The target is a bacterial DUF2442 domain-containing protein: MAKATYLNDFKVHIFFNDGVEKTVDLKNYIKSKKHPFFQSLKNIDEFKKFKIHKTLIWQTGADIAPEFLHDDL

The starting antibody Fv, with each chain numbered sequentially: VH: EVQLVESGGGLVQPGGSLRLSCAASGFTFSPLAMNWVRQAPGKGLEWVGQILSKAQNYTTHYAESVKGRFTISRDDSKNSLYLQMNSLKTEDTAVYYCARFAPFRRYLEDYWGQGTTVTVSS VL: DIVMTQTPLSLSVTPGQPASISCKSSQSLVEMDGSTYLNWVLQKPGQSPQRLIYELSKRDSGVPDRFSGSGSGTDFTLKISRVEAEDVGVYYCMQDVWPYTFGQGTKLEIK

Here is the predicted structure of the unmutated complex.
Amino acid sequence: MAKATYLNDFKVHIFFNDGVEKTVDLKNYIKSKKHPFFQSLKNIDEFKKFKIHKTLIWQTGADIAPEFLHDDL
Amino acid sequence: EVQLVESGGGLVQPGGSLRLSCAASGFTFSPLAMNWVRQAPGKGLEWVGQILSKAQNYTTHYAESVKGRFTISRDDSKNSLYLQMNSLKTEDTAVYYCARFAPFRRYLEDYWGQGTTVTVSS
Amino acid sequence: DIVMTQTPLSLSVTPGQPASISCKSSQSLVEMDGSTYLNWVLQKPGQSPQRLIYELSKRDSGVPDRFSGSGSGTDFTLKISRVEAEDVGVYYCMQDVWPYTFGQGTKLEIK
């Protein structure tokens, strides 16, 4: 994952290392997670604080499977 | 390297209290959630509870078996995790481990301390 | 809470032979991302637990490739293709959906 930019409403625009470029909608995914690392991310102001380390990661310890972002969304 | 060292275990009577400590070193402690897990003699592993980082307001979670009796806290300035155990029962007799679990941080490994033994007996 | 049930609870294996340990969960461990949140943890005699496998089938760093995890949403298997003396200990399945729960453990011994 080379670049990711927050757009709005849990949508993120992603540039992958293989040249794929897409917008993903993470609203349903984030809302479905029960693990405590995801609970504050249901607040959009906290969701926007993602960083890139091979995939989307958060300071809370949450991340998202890169295959899910690339292949399934 | 990474170390988690538990202390404060000992012999205590039923209804008593005990405070366990865990000293962390070899990694950046403050941004990470920390856990307590216990193992009764000759038995399996049981998750006890978790404390989140400052970014998540140090929120705590507990197994139903200890809820209301145990309290987890941390002091990030001392790289330390604590377990306050009150109203102890004989079934709380176990080795207590502090643990760093990283289920979603693929660049971090889980790590477990060496354990400290708590015996609750009259 | 999700109940994790292991079978067998004890296993005695001749060195060089395969071993297989089963774990069942009371509900699916598959999340929306298609990942299965099942781990395998080993506690060697006199040692602290250590994770071997995460997300169903992914080995942690330094774990030999003779260890493999597989399964479906509620039925899971840890296989050791050729058991070695260093593999002795108690194996736990663990789910990290939430809250964390462990199976009862399977004691692996060399006969």

All structures and binding effects described here are computed predictions, not laboratory measurements.

## Candidate 1: heavy Arg106

Problem: What does heavy p.Arg106Ser, in CDR-H3, do to the starting baseline?

Solution: Predicted binding is reduced. Arginine forms a salt bridge with target Asp63, while the short, neutral serine makes no stable contact. Heavy Pro103 also loses target Phe37, and heavy Tyr107 loses target His53, so the charge pair may help position the loop. Arginine stays.

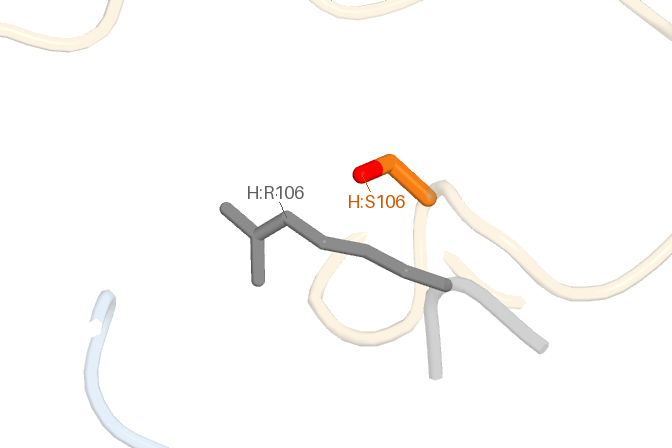
Heavy p.Arg106Ser, with the old binder overlaid on the new pose, shows the old side chain in gray and the new in orange, while target residues, blue in close-ups, are too distant to draw. The close-ups each come from a single predicted structure, whose polar contacts are dashed; the text follows the consensus of the predictions, so the two can differ.

## Candidate 2: light Met32

Problem: How does light p.Met32Ser, in CDR-L1, fare?

Solution: Predicted binding is greatly reduced, and the swap is dropped. Methionine lies against Asn28 and Tyr29 on a target helix. Serine instead hydrogen-bonds to target Ser32, which apparently cannot make up for the lost packing.

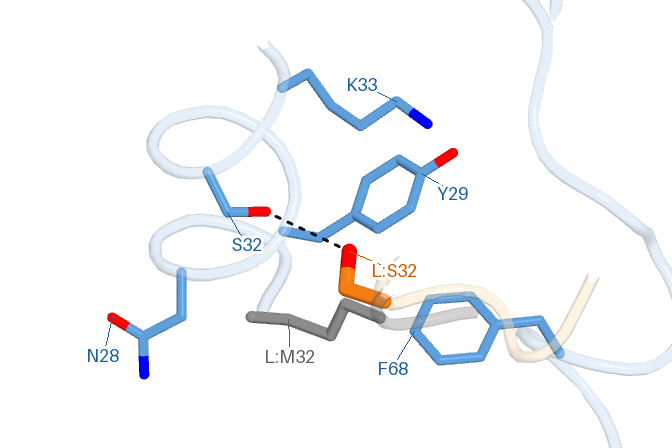
Light p.Met32Ser with target Asn28, Tyr29, Ser32, Lys33 and Phe68.

## Candidate 3: light Met32

Problem: What follows from light p.Met32Gly?

Solution: The swap greatly reduces predicted binding. Methionine's packing against target Asn28 and Tyr29 gives way to faint contact with target Tyr29 and Phe68. Glycine has no side chain to cover this surface and may also loosen the loop. The baseline stands.

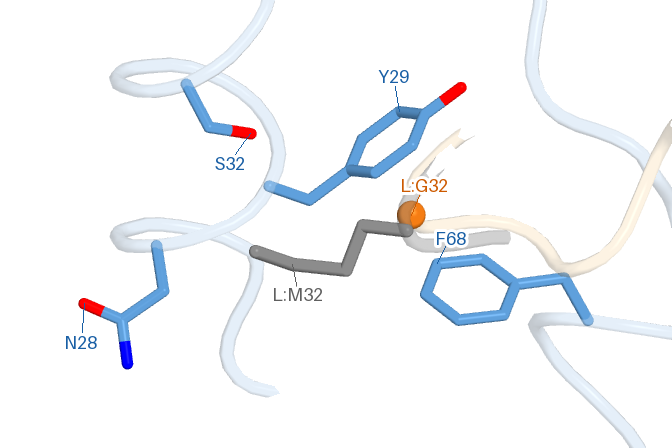
Light p.Met32Gly with target Asn28, Tyr29, Ser32 and Phe68.

## Candidate 4: light Met32

Problem: How does light p.Met32Ile compare with the baseline?

Solution: Predicted binding is greatly reduced. Isoleucine keeps the contact with target Tyr29 but loses target Asn28. Being hydrophobic seems insufficient here, and methionine's long, flexible, unbranched shape probably matters too. Methionine is retained.

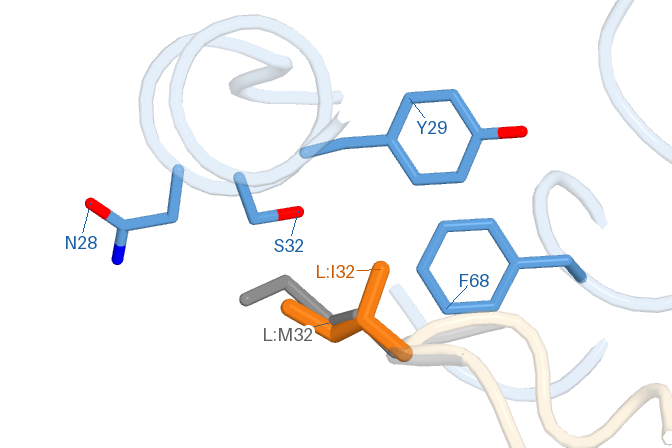
Light p.Met32Ile with target Asn28, Tyr29, Ser32 and Phe68.

## Candidate 5: light Tyr100

Problem: What is the effect of light p.Tyr100Ser in CDR-L3?

Solution: The result is greatly reduced predicted binding. Tyrosine both rests against target His35 and hydrogen-bonds to it. Serine also carries a hydroxyl, but is presumably too short to deliver it and holds no lasting contact. Tyrosine stays.

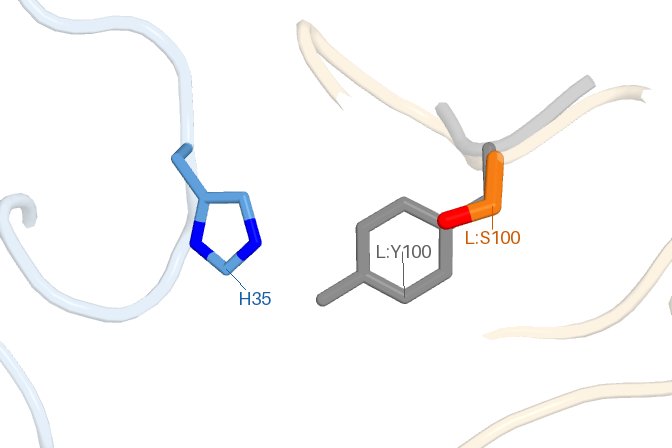
Light p.Tyr100Ser with target His35.

## Candidate 6: heavy Tyr107

Problem: What happens with heavy p.Tyr107Phe in CDR-H3?

Solution: Predicted binding is essentially unchanged. Tyrosine leans on target His53, whereas phenylalanine leans on neighboring target Lys54. One ring contact replaces another, suggesting that the hydroxyl adds little in this setting. The baseline keeps tyrosine.

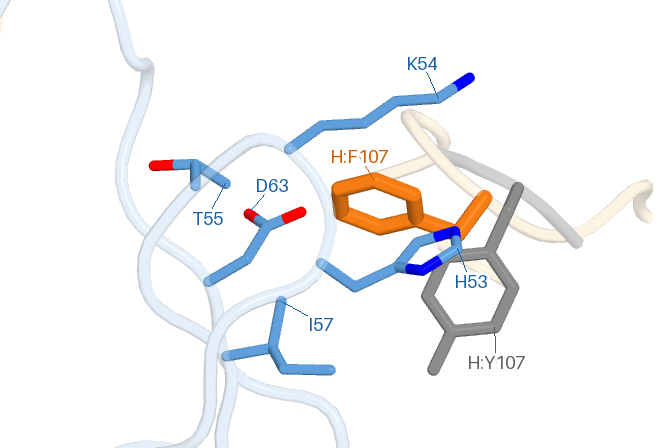
Heavy p.Tyr107Phe with target His53, Lys54, Thr55, Ile57 and Asp63.

## Candidate 7: light Asp33

Problem: How does the design respond to light p.Asp33Asn in CDR-L1?

Solution: Predicted binding is greatly reduced, so aspartate stays. It hydrogen-bonds to target Tyr29 and sits against that ring and target Phe68. Asparagine is similar in size but neutral, which hints that the carboxylate matters. This candidate's modelled pose is too uncertain to say which contacts survive.

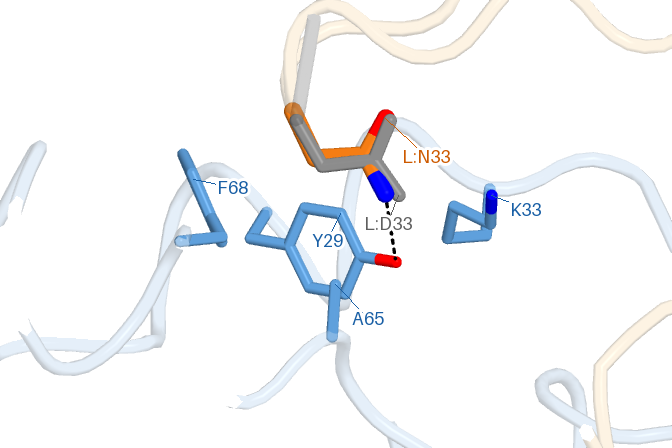
Light p.Asp33Asn with target Tyr29, Lys33, Ala65 and Phe68.

## Candidate 8: heavy Ala55

Problem: What does heavy p.Ala55Ser do in CDR-H2?

Solution: It leaves predicted binding about unchanged. Alanine fits against target Gln59, and serine only brushes target Gln59 and Thr60. This polar loop seems to tolerate either small residue, and the swap is not carried forward.

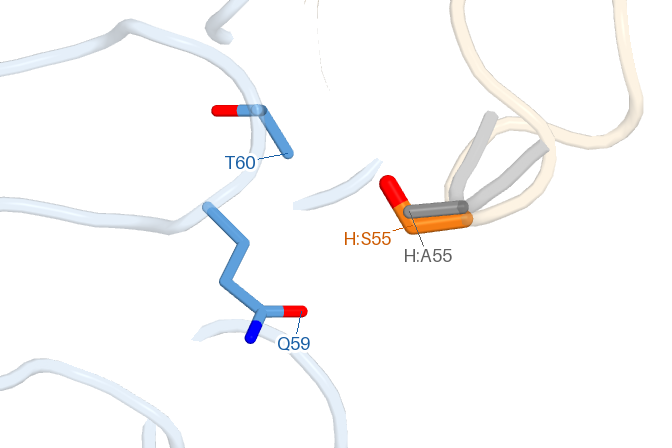
Heavy p.Ala55Ser with target Gln59 and Thr60.

## Candidate 9: heavy Leu52

Problem: How does heavy p.Leu52Ile, in CDR-H2, turn out?

Solution: Predicted binding is greatly reduced. Leucine covers target Pro36 and Phe37, but isoleucine reaches only the proline. Heavy Gln56 gains a hydrogen bond to the target Phe37 backbone, while light Trp98 loses target Lys34. Branching closer to the backbone probably suits this hydrophobic patch less well, and leucine stays.

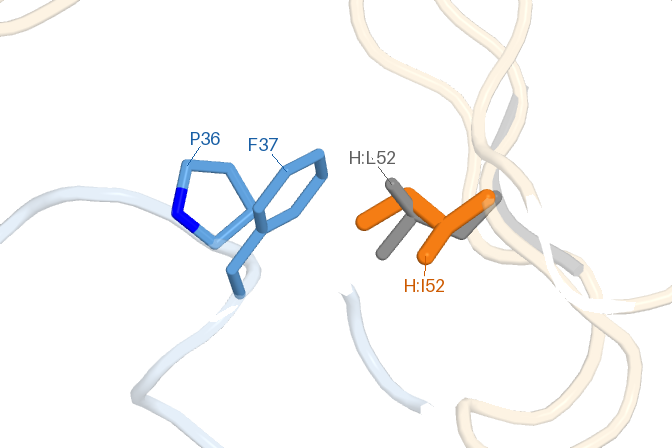
Heavy p.Leu52Ile with target Pro36 and Phe37.

## Candidate 10: light Asp96

Problem: What follows from light p.Asp96Thr in CDR-L3?

Solution: Predicted binding is improved, and this candidate becomes the baseline. Both residues merely graze target His35, and light Trp98 loses its contact with target Lys34, so the contacts do not explain the gain. Removing a poorly paired charge is one possibility.

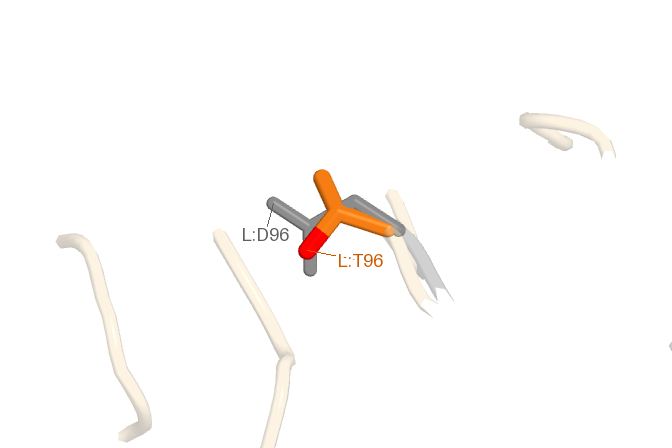
Light p.Asp96Thr, with no target residue near enough to draw.

## Candidate 11: light Met32

Problem: With light Thr96 in place, what does light p.Met32Ile do?

Solution: It reduces predicted binding and is set aside. As before, methionine spans target Asn28 and Tyr29, while isoleucine meets only the tyrosine, consistent with a need for reach.

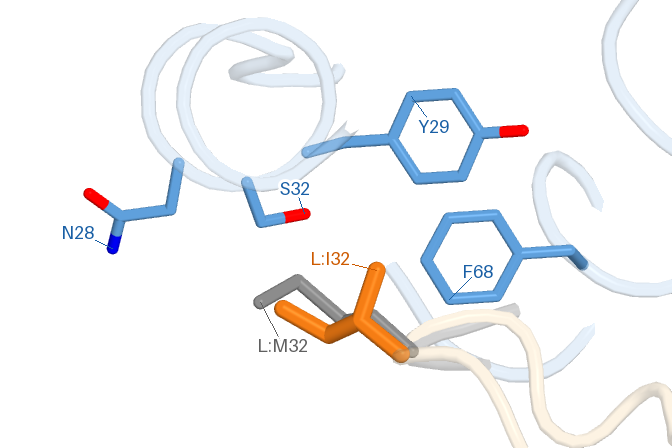
Light p.Met32Ile beside target Asn28, Tyr29, Ser32 and Phe68.

## Candidate 12: light Tyr37

Problem: How does light p.Tyr37Ser, in CDR-L1, fare?

Solution: Predicted binding is reduced. Tyrosine lightly touches target Tyr29 and Lys33, whereas serine has no persistent contact, although light Trp98 regains target Lys34. The ring may support the surrounding loop more than its faint contacts suggest. Tyrosine is kept.

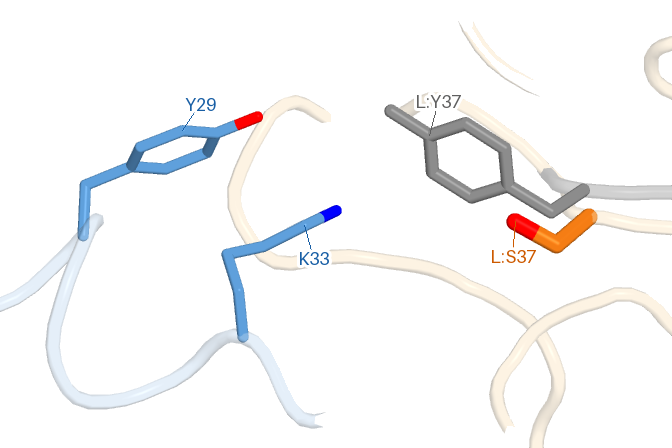
Light p.Tyr37Ser with target Tyr29 and Lys33.

## Candidate 13: light Ser35

Problem: What is the effect of light p.Ser35Ile in CDR-L1?

Solution: The swap improves predicted binding and joins the baseline. Like serine, isoleucine only skims target Ala65. Nearby, however, target Lys33 gains a salt bridge from light Asp33 and a hydrogen bond from light Tyr37. The bulkier residue may act indirectly, settling the loop around that lysine.

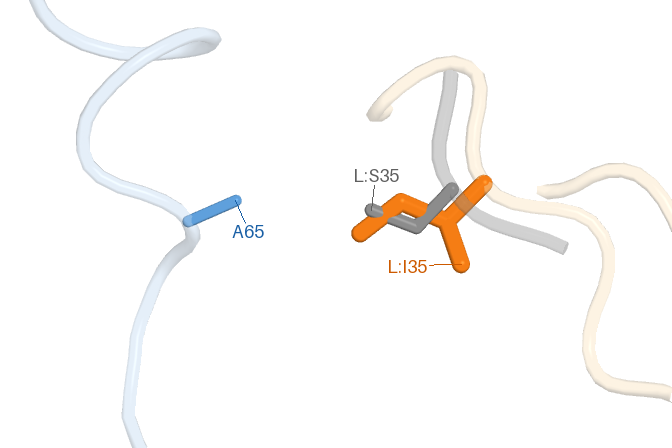
Light p.Ser35Ile with target Ala65.

## Candidate 14: light Asp33

Problem: What happens when this baseline receives light p.Asp33Ser?

Solution: Predicted binding is reduced. Serine keeps the contact with target Phe68 but gives up the hydrogen bond and packing with target Tyr29, and the salt bridge to target Lys33. Light Tyr37 loses its bond to that lysine, and heavy Pro103 loses target His35. A new salt bridge from heavy Arg106 to target Glu67 apparently fails to compensate, and aspartate stays.

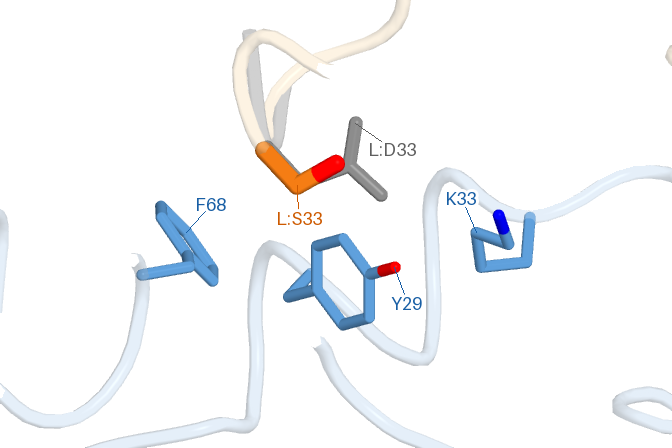
Light p.Asp33Ser with target Tyr29, Lys33 and Phe68.

## Candidate 15: light Met32

Problem: How does light p.Met32Ile fare alongside light Ile35 and Thr96?

Solution: Once more, predicted binding is reduced. Isoleucine holds target Tyr29 but misses target Asn28, so the likely advantage of methionine's reach persists despite the nearby swap. The baseline stands.

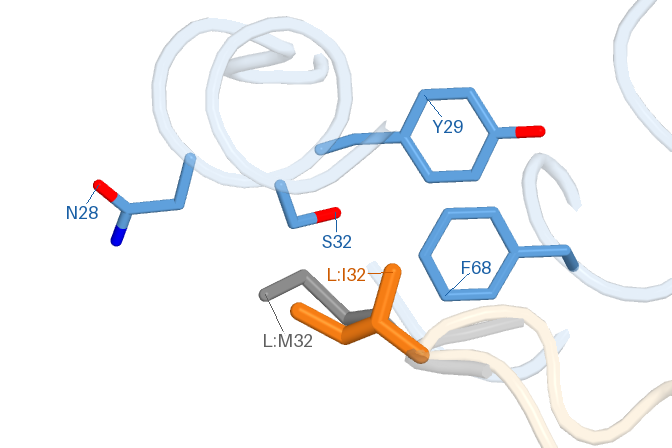
Light p.Met32Ile near target Asn28, Tyr29, Ser32 and Phe68.

## Candidate 16: heavy Leu32

Problem: What does heavy p.Leu32Tyr do in CDR-H1?

Solution: Predicted binding is improved, and the swap is kept. Neither residue makes stable contact with the target, but heavy Tyr107 now rests on target Gly61. The new ring might influence how CDR-H3 sits, though the contacts do not establish a cause.

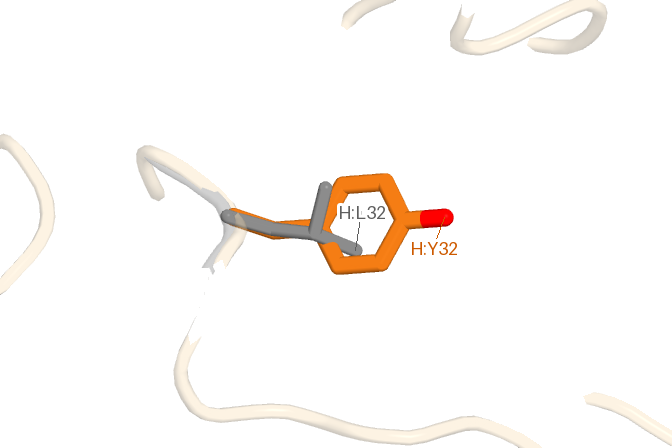
Heavy p.Leu32Tyr, with no target residue near enough to draw.

## The resulting design

Candidate 16 is the best overall, combining light p.Asp96Thr, light p.Ser35Ile and heavy p.Leu32Tyr. Its modelled interface is confident, and its predicted binding is greatly improved over the start.

Its sequence is: VH: EVQLVESGGGLVQPGGSLRLSCAASGFTFSPYAMNWVRQAPGKGLEWVGQILSKAQNYTTHYAESVKGRFTISRDDSKNSLYLQMNSLKTEDTAVYYCARFAPFRRYLEDYWGQGTTVTVSS VL: DIVMTQTPLSLSVTPGQPASISCKSSQSLVEMDGITYLNWVLQKPGQSPQRLIYELSKRDSGVPDRFSGSGSGTDFTLKISRVEAEDVGVYYCMQTVWPYTFGQGTKLEIK

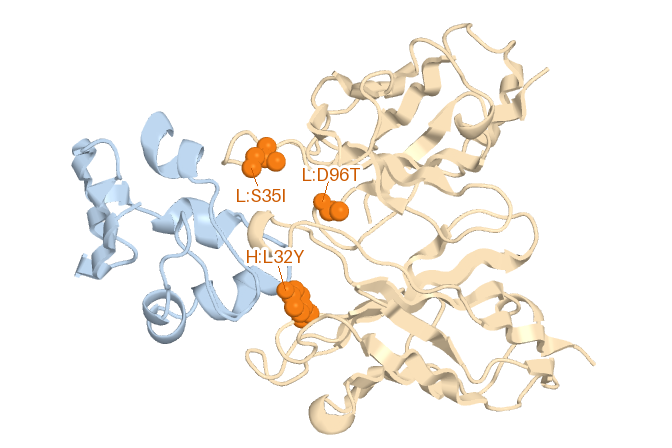
The whole final complex, with the target in pale blue, the binder in pale orange and side chains that differ from the start as orange spheres.

## What this target wants

Around target Asn28, Tyr29 and Lys33, the predictions favor a long, flexible methionine at light 32, an acidic aspartate at light 33 and a tyrosine at light 37. Light Glu31, which no swap tests, also pairs with the lysine.

Along target His35, Pro36 and Phe37, they favor aromatic and well-fitted hydrophobic side chains: light Tyr100 for packing and a hydrogen bond, and heavy Leu52 for its shape. Light Trp98 and heavy Pro103 and Phe104 also cover this stretch, though they are untested.

Near target Asp63, arginine is favored over serine at heavy 106. Its role may go beyond charge, since in the final model it lies against target Ile57, hydrogen-bonds to the target Trp58 backbone and meets target Asp63 through its own backbone.

The predictions disfavor shrinking the tested anchors, neutralizing light Asp33, or putting isoleucine at light 32 or heavy 52. Heavy 55 and 107 tolerate the conservative swaps tried. The predicted gains come from light Thr96, light Ile35 and heavy Tyr32, which have little or no direct target contact, favoring a binder that keeps its central contacts and varies the residues around them.